The target is ribonuclease HI from Enterococcaceae, a member of an enzyme family that cleaves the RNA strand of RNA–DNA hybrids. The site considered here comprises an exposed β-strand edge and the helices and loops around it.

Target sequence: MLNVYTDGASAGNPGPSGLGLLITGENIHQQINLPLPDMDNHEAEWVAICYALHYLIKNNDTNQTIILHSDSKTAMQIIQQNQTKKPKFKPYLNFIQAHTDFFPLILFQWIPEKQNKGADSLAKQGLQQAKNCSNQEKLAKSIAFLHEA

Starting minibinder, 91 residues: MKGAYVLGEETSFEDIVRFLEHIIEIFVKKRNAIIVSFGIAGVESILKAKKEKRFLKQIRKAKRAFERGGLSEEALENLEKVLESVKKEAQ

Folding the sequences together gives this model.
Amino acid sequence: MLNVYTDGASAGNPGPSGLGLLITGENIHQQINLPLPDMDNHEAEWVAICYALHYLIKNNDTNQTIILHSDSKTAMQIIQQNQTKKPKFKPYLNFIQAHTDFFPLILFQWIPEKQNKGADSLAKQGLQQAKNCSNQEKLAKSIAFLHEA
Amino acid sequence: MKGAYVLGEETSFEDIVRFLEHIIEIFVKKRNAIIVSFGIAGVESILKAKKEKRFLKQIRKAKRAFERGGLSEEALENLEKVLESVKKEAQ
Repeated sequence: MLNVYTDGASAGNPGPSGLGLLITGENIHQQINLPLPDMDNHEAEWVAICYALHYLIKNNDTNQTIILHSDSKTAMQIIQQNQTKKPKFKPYLNFIQAHTDFFPLILFQWIPEKQNKGADSLAKQGLQQAKNCSNQEKLAKSIAFLHEA
Repeated sequence: MKGAYVLGEETSFEDIVRFLEHIIEIFVKKRNAIIVSFGIAGVESILKAKKEKRFLKQIRKAKRAFERGGLSEEALENLEKVLESVKKEAQ
């Protein structure tokens, strides 16, 4: 079983952004941060969830139960509803819908921000990397996975 | 989304039915006790958050049977009883 903690951070609406990913389990502890192109905080939260699935699939970590924790109530509610009328969030929901079938069981759990400080710290590290880079074309490579077939 | 479920009080009875059906499928076809164990705990968590005392008592009975005998006939029968009970509520 893997506990996965995701968070997004943004310094504007839109602005420099980052994601954080903390993976814990038996004999595993991984901390990942990634700079993102300019987006708002909601988008960064969604990208973090999508990146978590991408990362687990890429590393062949799909044969166990995943508990994915997020402090985004909006994202958790939309995932629960399995639909959204918001065009901005639809591509991210579509990605999640297409990639959860790789897992025999994945559970989504909302948590308060105070319980997500590890992923929050990592997201802020990614955000700082984005501020230091400022090349949007280079930063866009971080989200290229969203468009893979 | 098969195999993906949200924990918490807002999860519908229809989604709990889908979750239980998925757990039973893994129990019968895949025989993966570890995943079934986490599935049972997930349903218990949802029912606890929803304050559904009747269904919570039923899933806990299935949980105890699973803890005693793993992928046993008794555990399956108790899971199927929970599924049937929640299906009636979802109608």

All structures and binding changes described here are computed rather than measured. In the starting complex, binder G3, Y5 and L7 form backbone hydrogen bonds with the target strand carrying I106 and F108, while two binder helices lie against the surface around target L105. Each candidate makes one swap in the template, the best design so far.

I35R is predicted to be highly unfavorable for binding. In the binder's second helix, I35 rests against target P104 and L105, and with arginine there no reliable binding mode emerges. A long, charged side chain probably suits this nonpolar patch poorly.

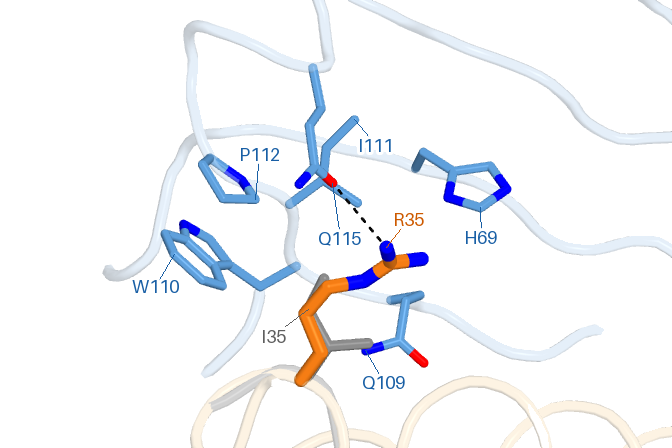
I35R, with the old binder laid onto the new pose, shows the old side chain in gray, the new in orange and target residues, including H69, W110 and I111, in blue. The close-ups each come from a single predicted structure, whose polar contacts are dashed; the text goes by what most predictions agree on, which may be fewer bonds.

Under K2N, the modelled interface becomes much weaker. The binder's loop residue K2 only grazes target T100 and D101, yet asparagine leaves the binder's placement uncertain. Lost attraction to the acidic D101 may contribute.

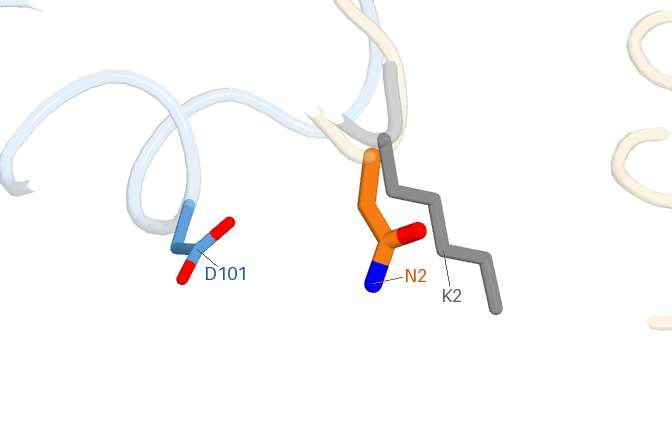
K2N is shown beside target D101.

Where I24K is made, predicted affinity climbs, and this candidate becomes the template. Neither residue at this position in the first helix keeps contact with the target, but binder F38 now also reaches target I66, I67 and L105. The benefit therefore appears indirect, perhaps through a shift in the binder's helices.

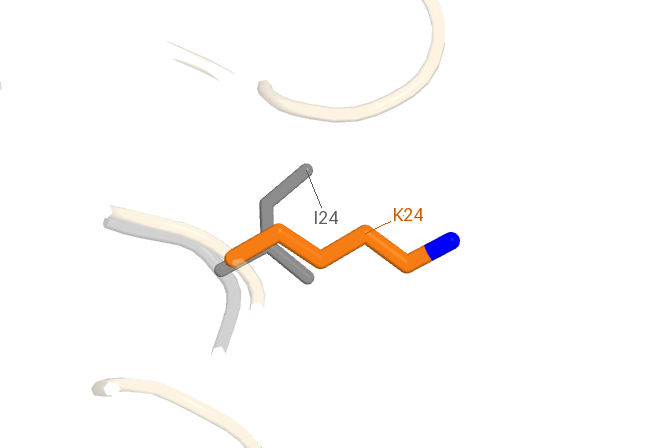
I24K is shown with no target residue near enough to draw.

H22V is computed to be very unfavorable. From the binder's first helix, H22 hydrogen-bonds to the backbone of target P104. The valine side chain cannot make that bond, which may be why the complex is no longer well defined.

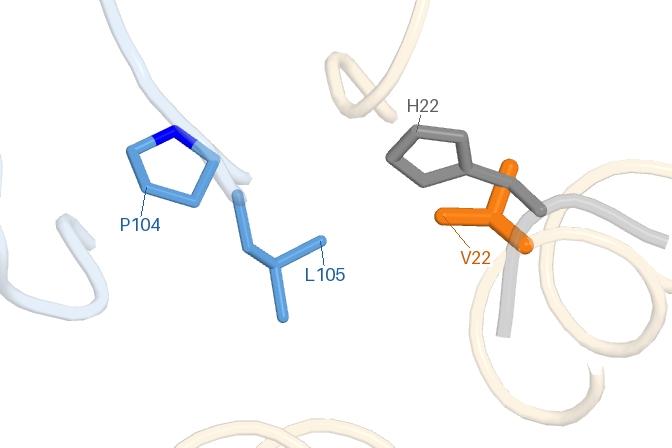
H22V is shown with target P104 and L105.

Under F38R, the interface is expected to weaken sharply. F38, in the binder's second helix, touches target M1, T65, I66, I67, L105 and L107, whereas the arginine candidate has no dependable pose. Placing a charge against this largely hydrophobic surface is plausibly costly.

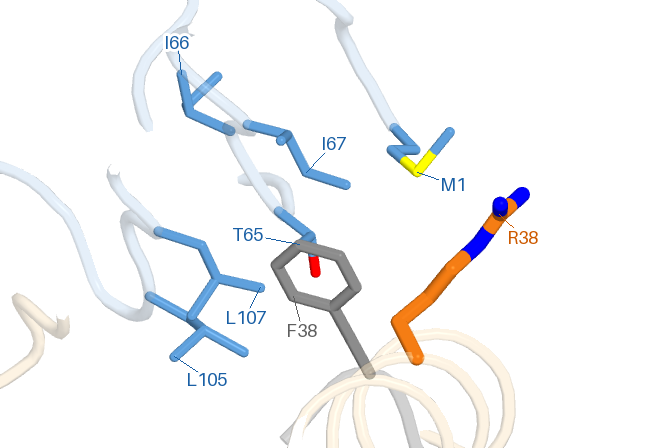
F38R is shown with target M1, T65, I66, I67, L105 and L107.

With A4N, predicted affinity falls steeply. The methyl group of A4, on the binder's strand, sits against target T100, and with asparagine the binder cannot be placed with confidence. The larger, polar side chain may not fit beside the paired strands.

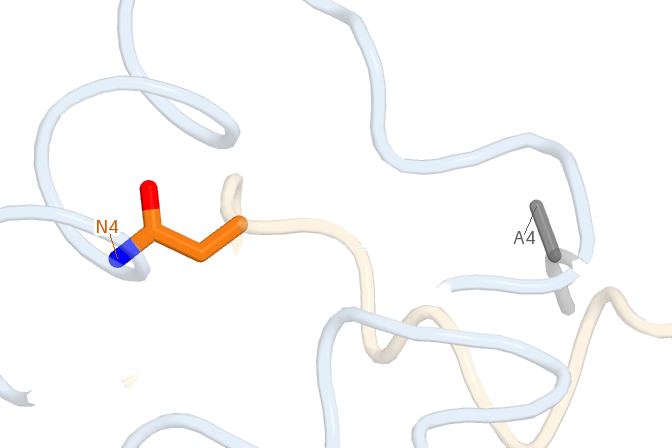
A4N is shown with the old binder laid onto the new pose and no target residue within drawing range.

M1F is strongly unfavorable for predicted binding. At the binder's N-terminus, phenylalanine meets target N82, Q97 and T100 as methionine does, but binder F38 loses target I66, I67 and L105. The rigid ring may nudge the binder out of position where flexible methionine can adapt.

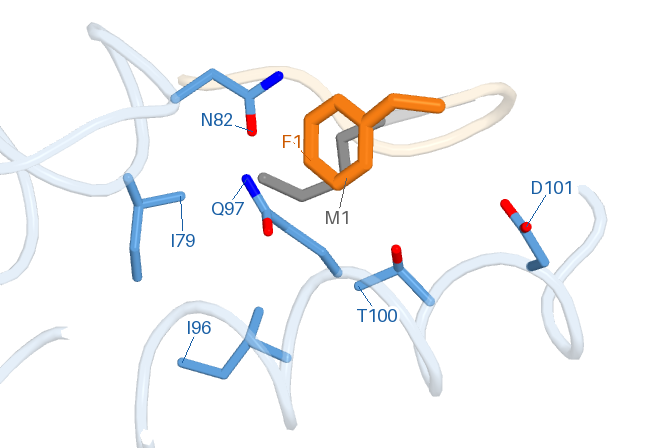
M1F is shown among target residues including N82, Q97 and T100.

Under I35L, the computed interface becomes far weaker. Binder I35 leans on target L105 in the template, and its isomer yields no convincing complex. Since leucine and arginine both fare badly, the β-branched shape of isoleucine seems to matter beyond its hydrophobicity.

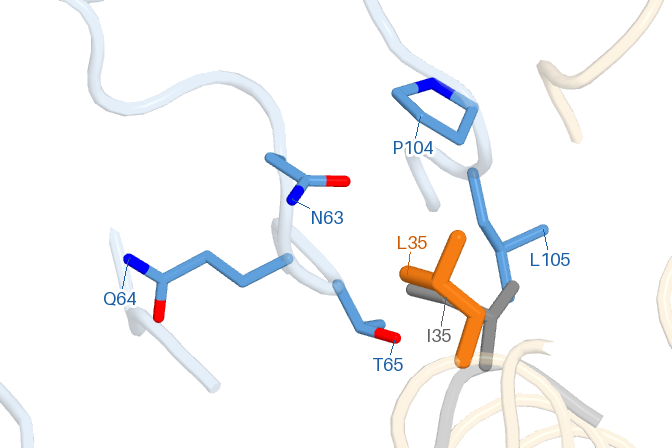
I35L is shown with target N63, Q64, T65, P104 and L105.

Where Y5F is made, predicted affinity rises, and the swap joins I24K in the template. This strand residue keeps its contacts with target L105 and L107 and its backbone bonds to I106 and F108, while binder T11 gains a hydrogen bond to target Q80. A ring without the hydroxyl may suit the leucines better, although the unchanged local contacts do not establish this.

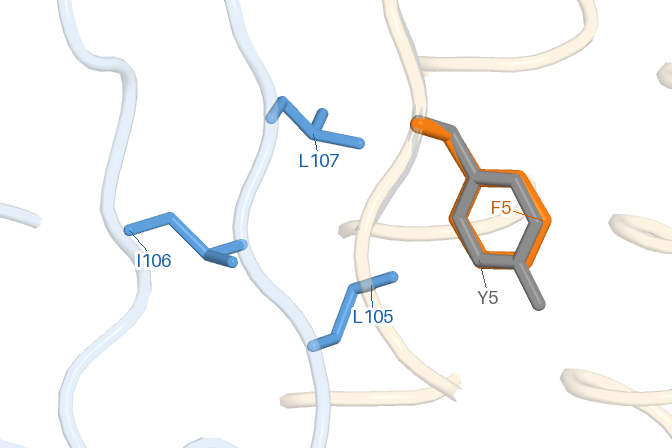
Y5F is shown against target L105, I106 and L107.

K2H is predicted to be unfavorable for binding. The histidine's backbone hydrogen-bonds to target D101, which lysine only brushes, and binder I35 regains target P104, but the bond from binder T11 to target Q80 disappears. Like asparagine, mostly neutral histidine gives up a positive charge that may be useful near D101.

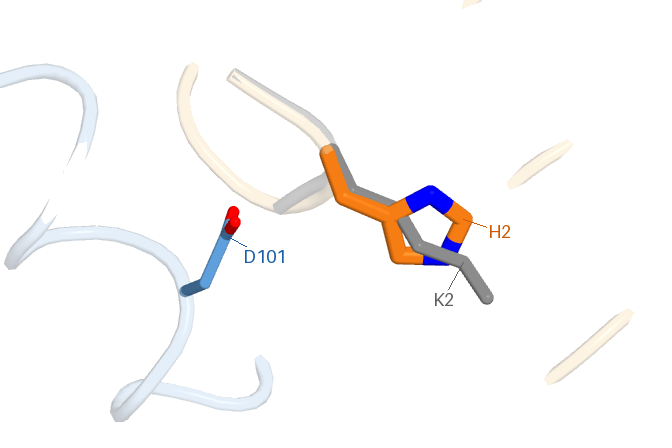
K2H is shown next to target D101.

Under A41N, the modelled interface becomes neither appreciably stronger nor weaker, and the template stays as it is. Neither side chain at this position in the second helix has a lasting contact with the target, which is consistent with the tolerance.

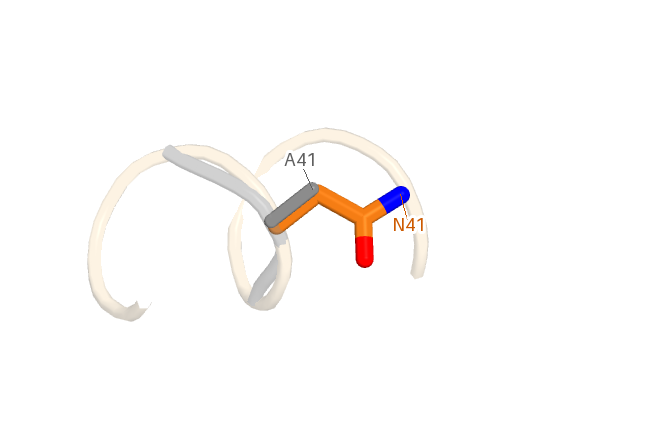
A41N is shown without target residues, none being close enough.

Where F38N is made, predicted affinity is roughly preserved, though the swap is not carried forward. Asparagine gives up the ring's broad hydrophobic contact and touches only target T65, to which it hydrogen-bonds. That bond may compensate for the lost packing, so an aromatic ring appears dispensable here.

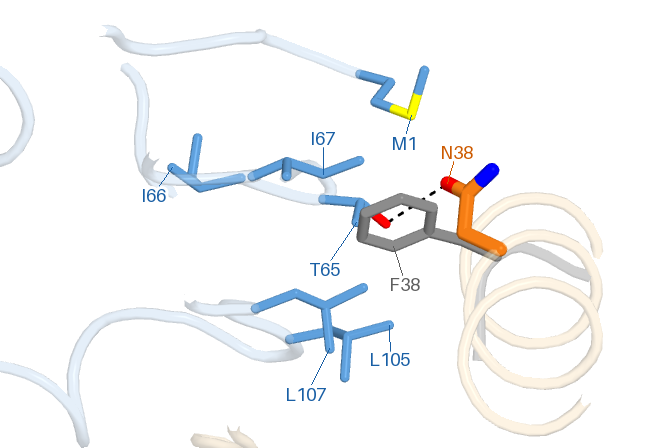
F38N is shown with target T65 and nearby M1, I66, I67, L105 and L107.

L7Q is computed to be highly unfavorable. Just past the binder's strand, L7 lies against target L107 and Q109 and pairs with the backbone of F108. Glutamine gives no trustworthy pose, suggesting that nonpolar packing helps secure this end of the pairing.

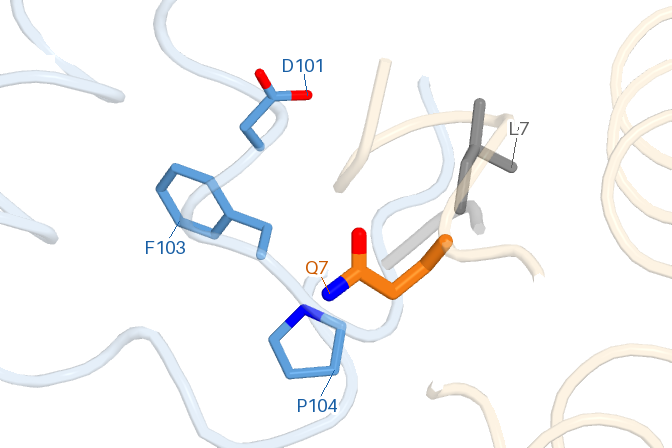
L7Q is shown near target D101, F103 and P104, with the old binder laid onto the new pose.

Under L7W, the predicted interface also becomes much weaker. Tryptophan retains target L107 and the backbone bond to F108 but loses Q109. Elsewhere, binder F38 loses target I66 and L105, binder D15 replaces T11 in bonding to target Q80, and binder I35 picks up target P104. The bulky indole seems to force a less favorable seating.

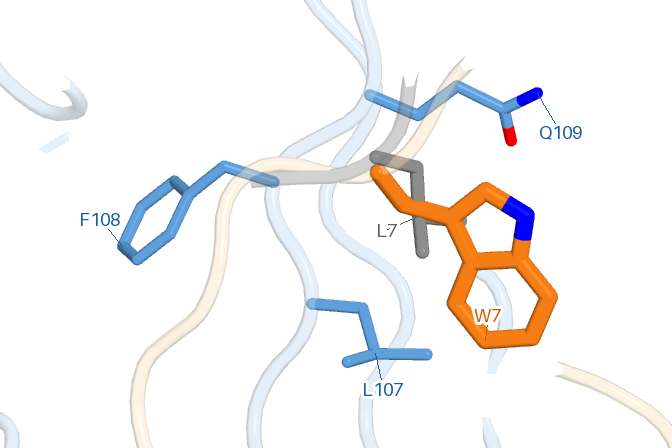
L7W is shown with target L107, F108 and Q109.

With V6N, expected affinity drops sharply. From the binder's strand, V6 nestles against target I79, Q80 and F108, between helix and sheet. Asparagine leaves the binding mode unresolved, probably because its amide is poorly satisfied in this mostly nonpolar recess.

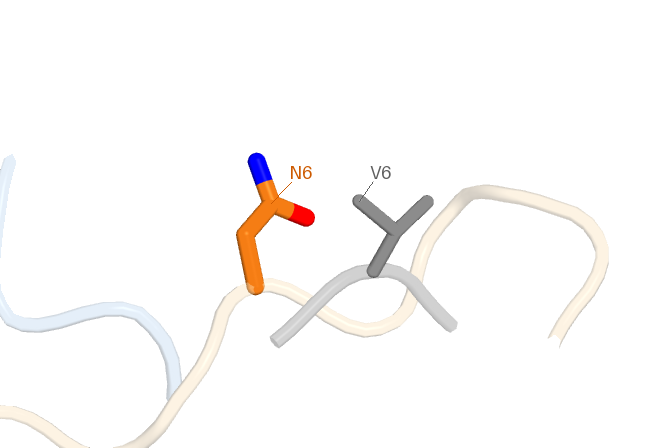
V6N is shown with the old binder laid onto the new pose and no target residue close enough to appear.

A4L is very unfavorable for modelled binding. Alanine's contact with target T100 gives way to a complex of uncertain geometry. Nonpolar leucine and polar asparagine are both poorly tolerated, which points to size as the likely constraint.

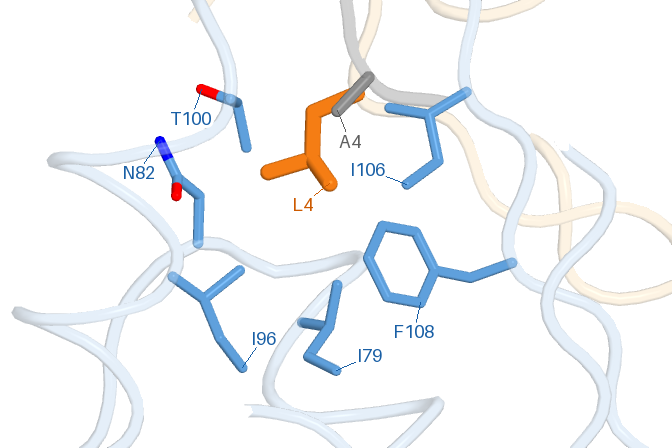
A4L is shown among target residues including I79, I96, T100 and F108.

Under F38R, now in the template containing Y5F, the computed interface again becomes far weaker. Arginine keeps target M1 and T65 but loses I66, I67, L105 and L107. Binder I35 gains target P104, and binder T11 loses its bond to target Q80. Because asparagine sheds similar packing with little effect, the penalty more likely reflects arginine's charge, its length or the lack of a compensating bond to T65.

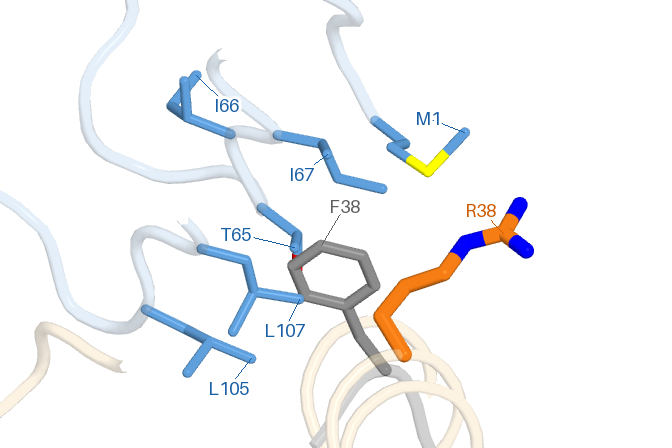
F38R in the Y5F-containing template is shown with target M1, T65, I66, I67, L105 and L107.

The best design overall is I24K/Y5F, which is predicted to bind far better than the starting design.

Final sequence: MKGAFVLGEETSFEDIVRFLEHIKEIFVKKRNAIIVSFGIAGVESILKAKKEKRFLKQIRKAKRAFERGGLSEEALENLEKVLESVKKEAQ

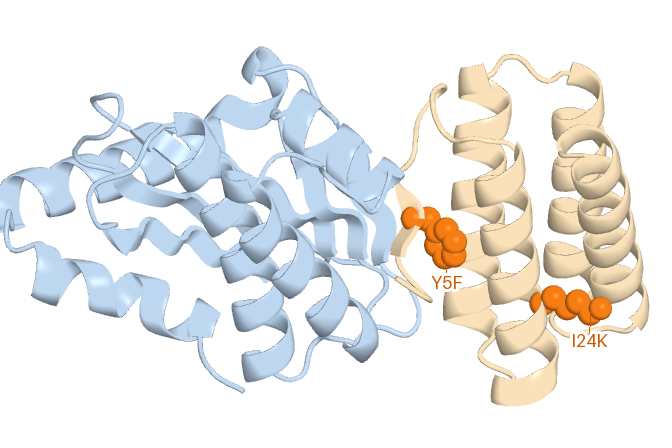
The final complex is shown with the target in pale blue, the binder in pale orange and the I24K/Y5F side chains as orange spheres.

The predictions favor a binder that pairs its backbone at positions 3, 5 and 7 with target I106 and F108 and supports that pairing with closely fitted nonpolar side chains. These are flexible methionine at 1, small alanine at 4, phenylalanine in preference to tyrosine at 5, valine at 6 and leucine at 7. From the binder's helices, the favored design covers target L105 with F19 and β-branched I35 and hydrogen-bonds to target P104 through H22, although F19 itself is untested. Binder position 38 accepts either a broadly packing phenylalanine or an asparagine bonded to target T65. Lysine is preferred at binder position 2, near target D101, and at 24, away from the interface. The predictions argue against enlarging binder position 4, placing polar amides at 6 or 7, adding aromatic bulk at 1 or 7, and introducing arginine at 35 or 38.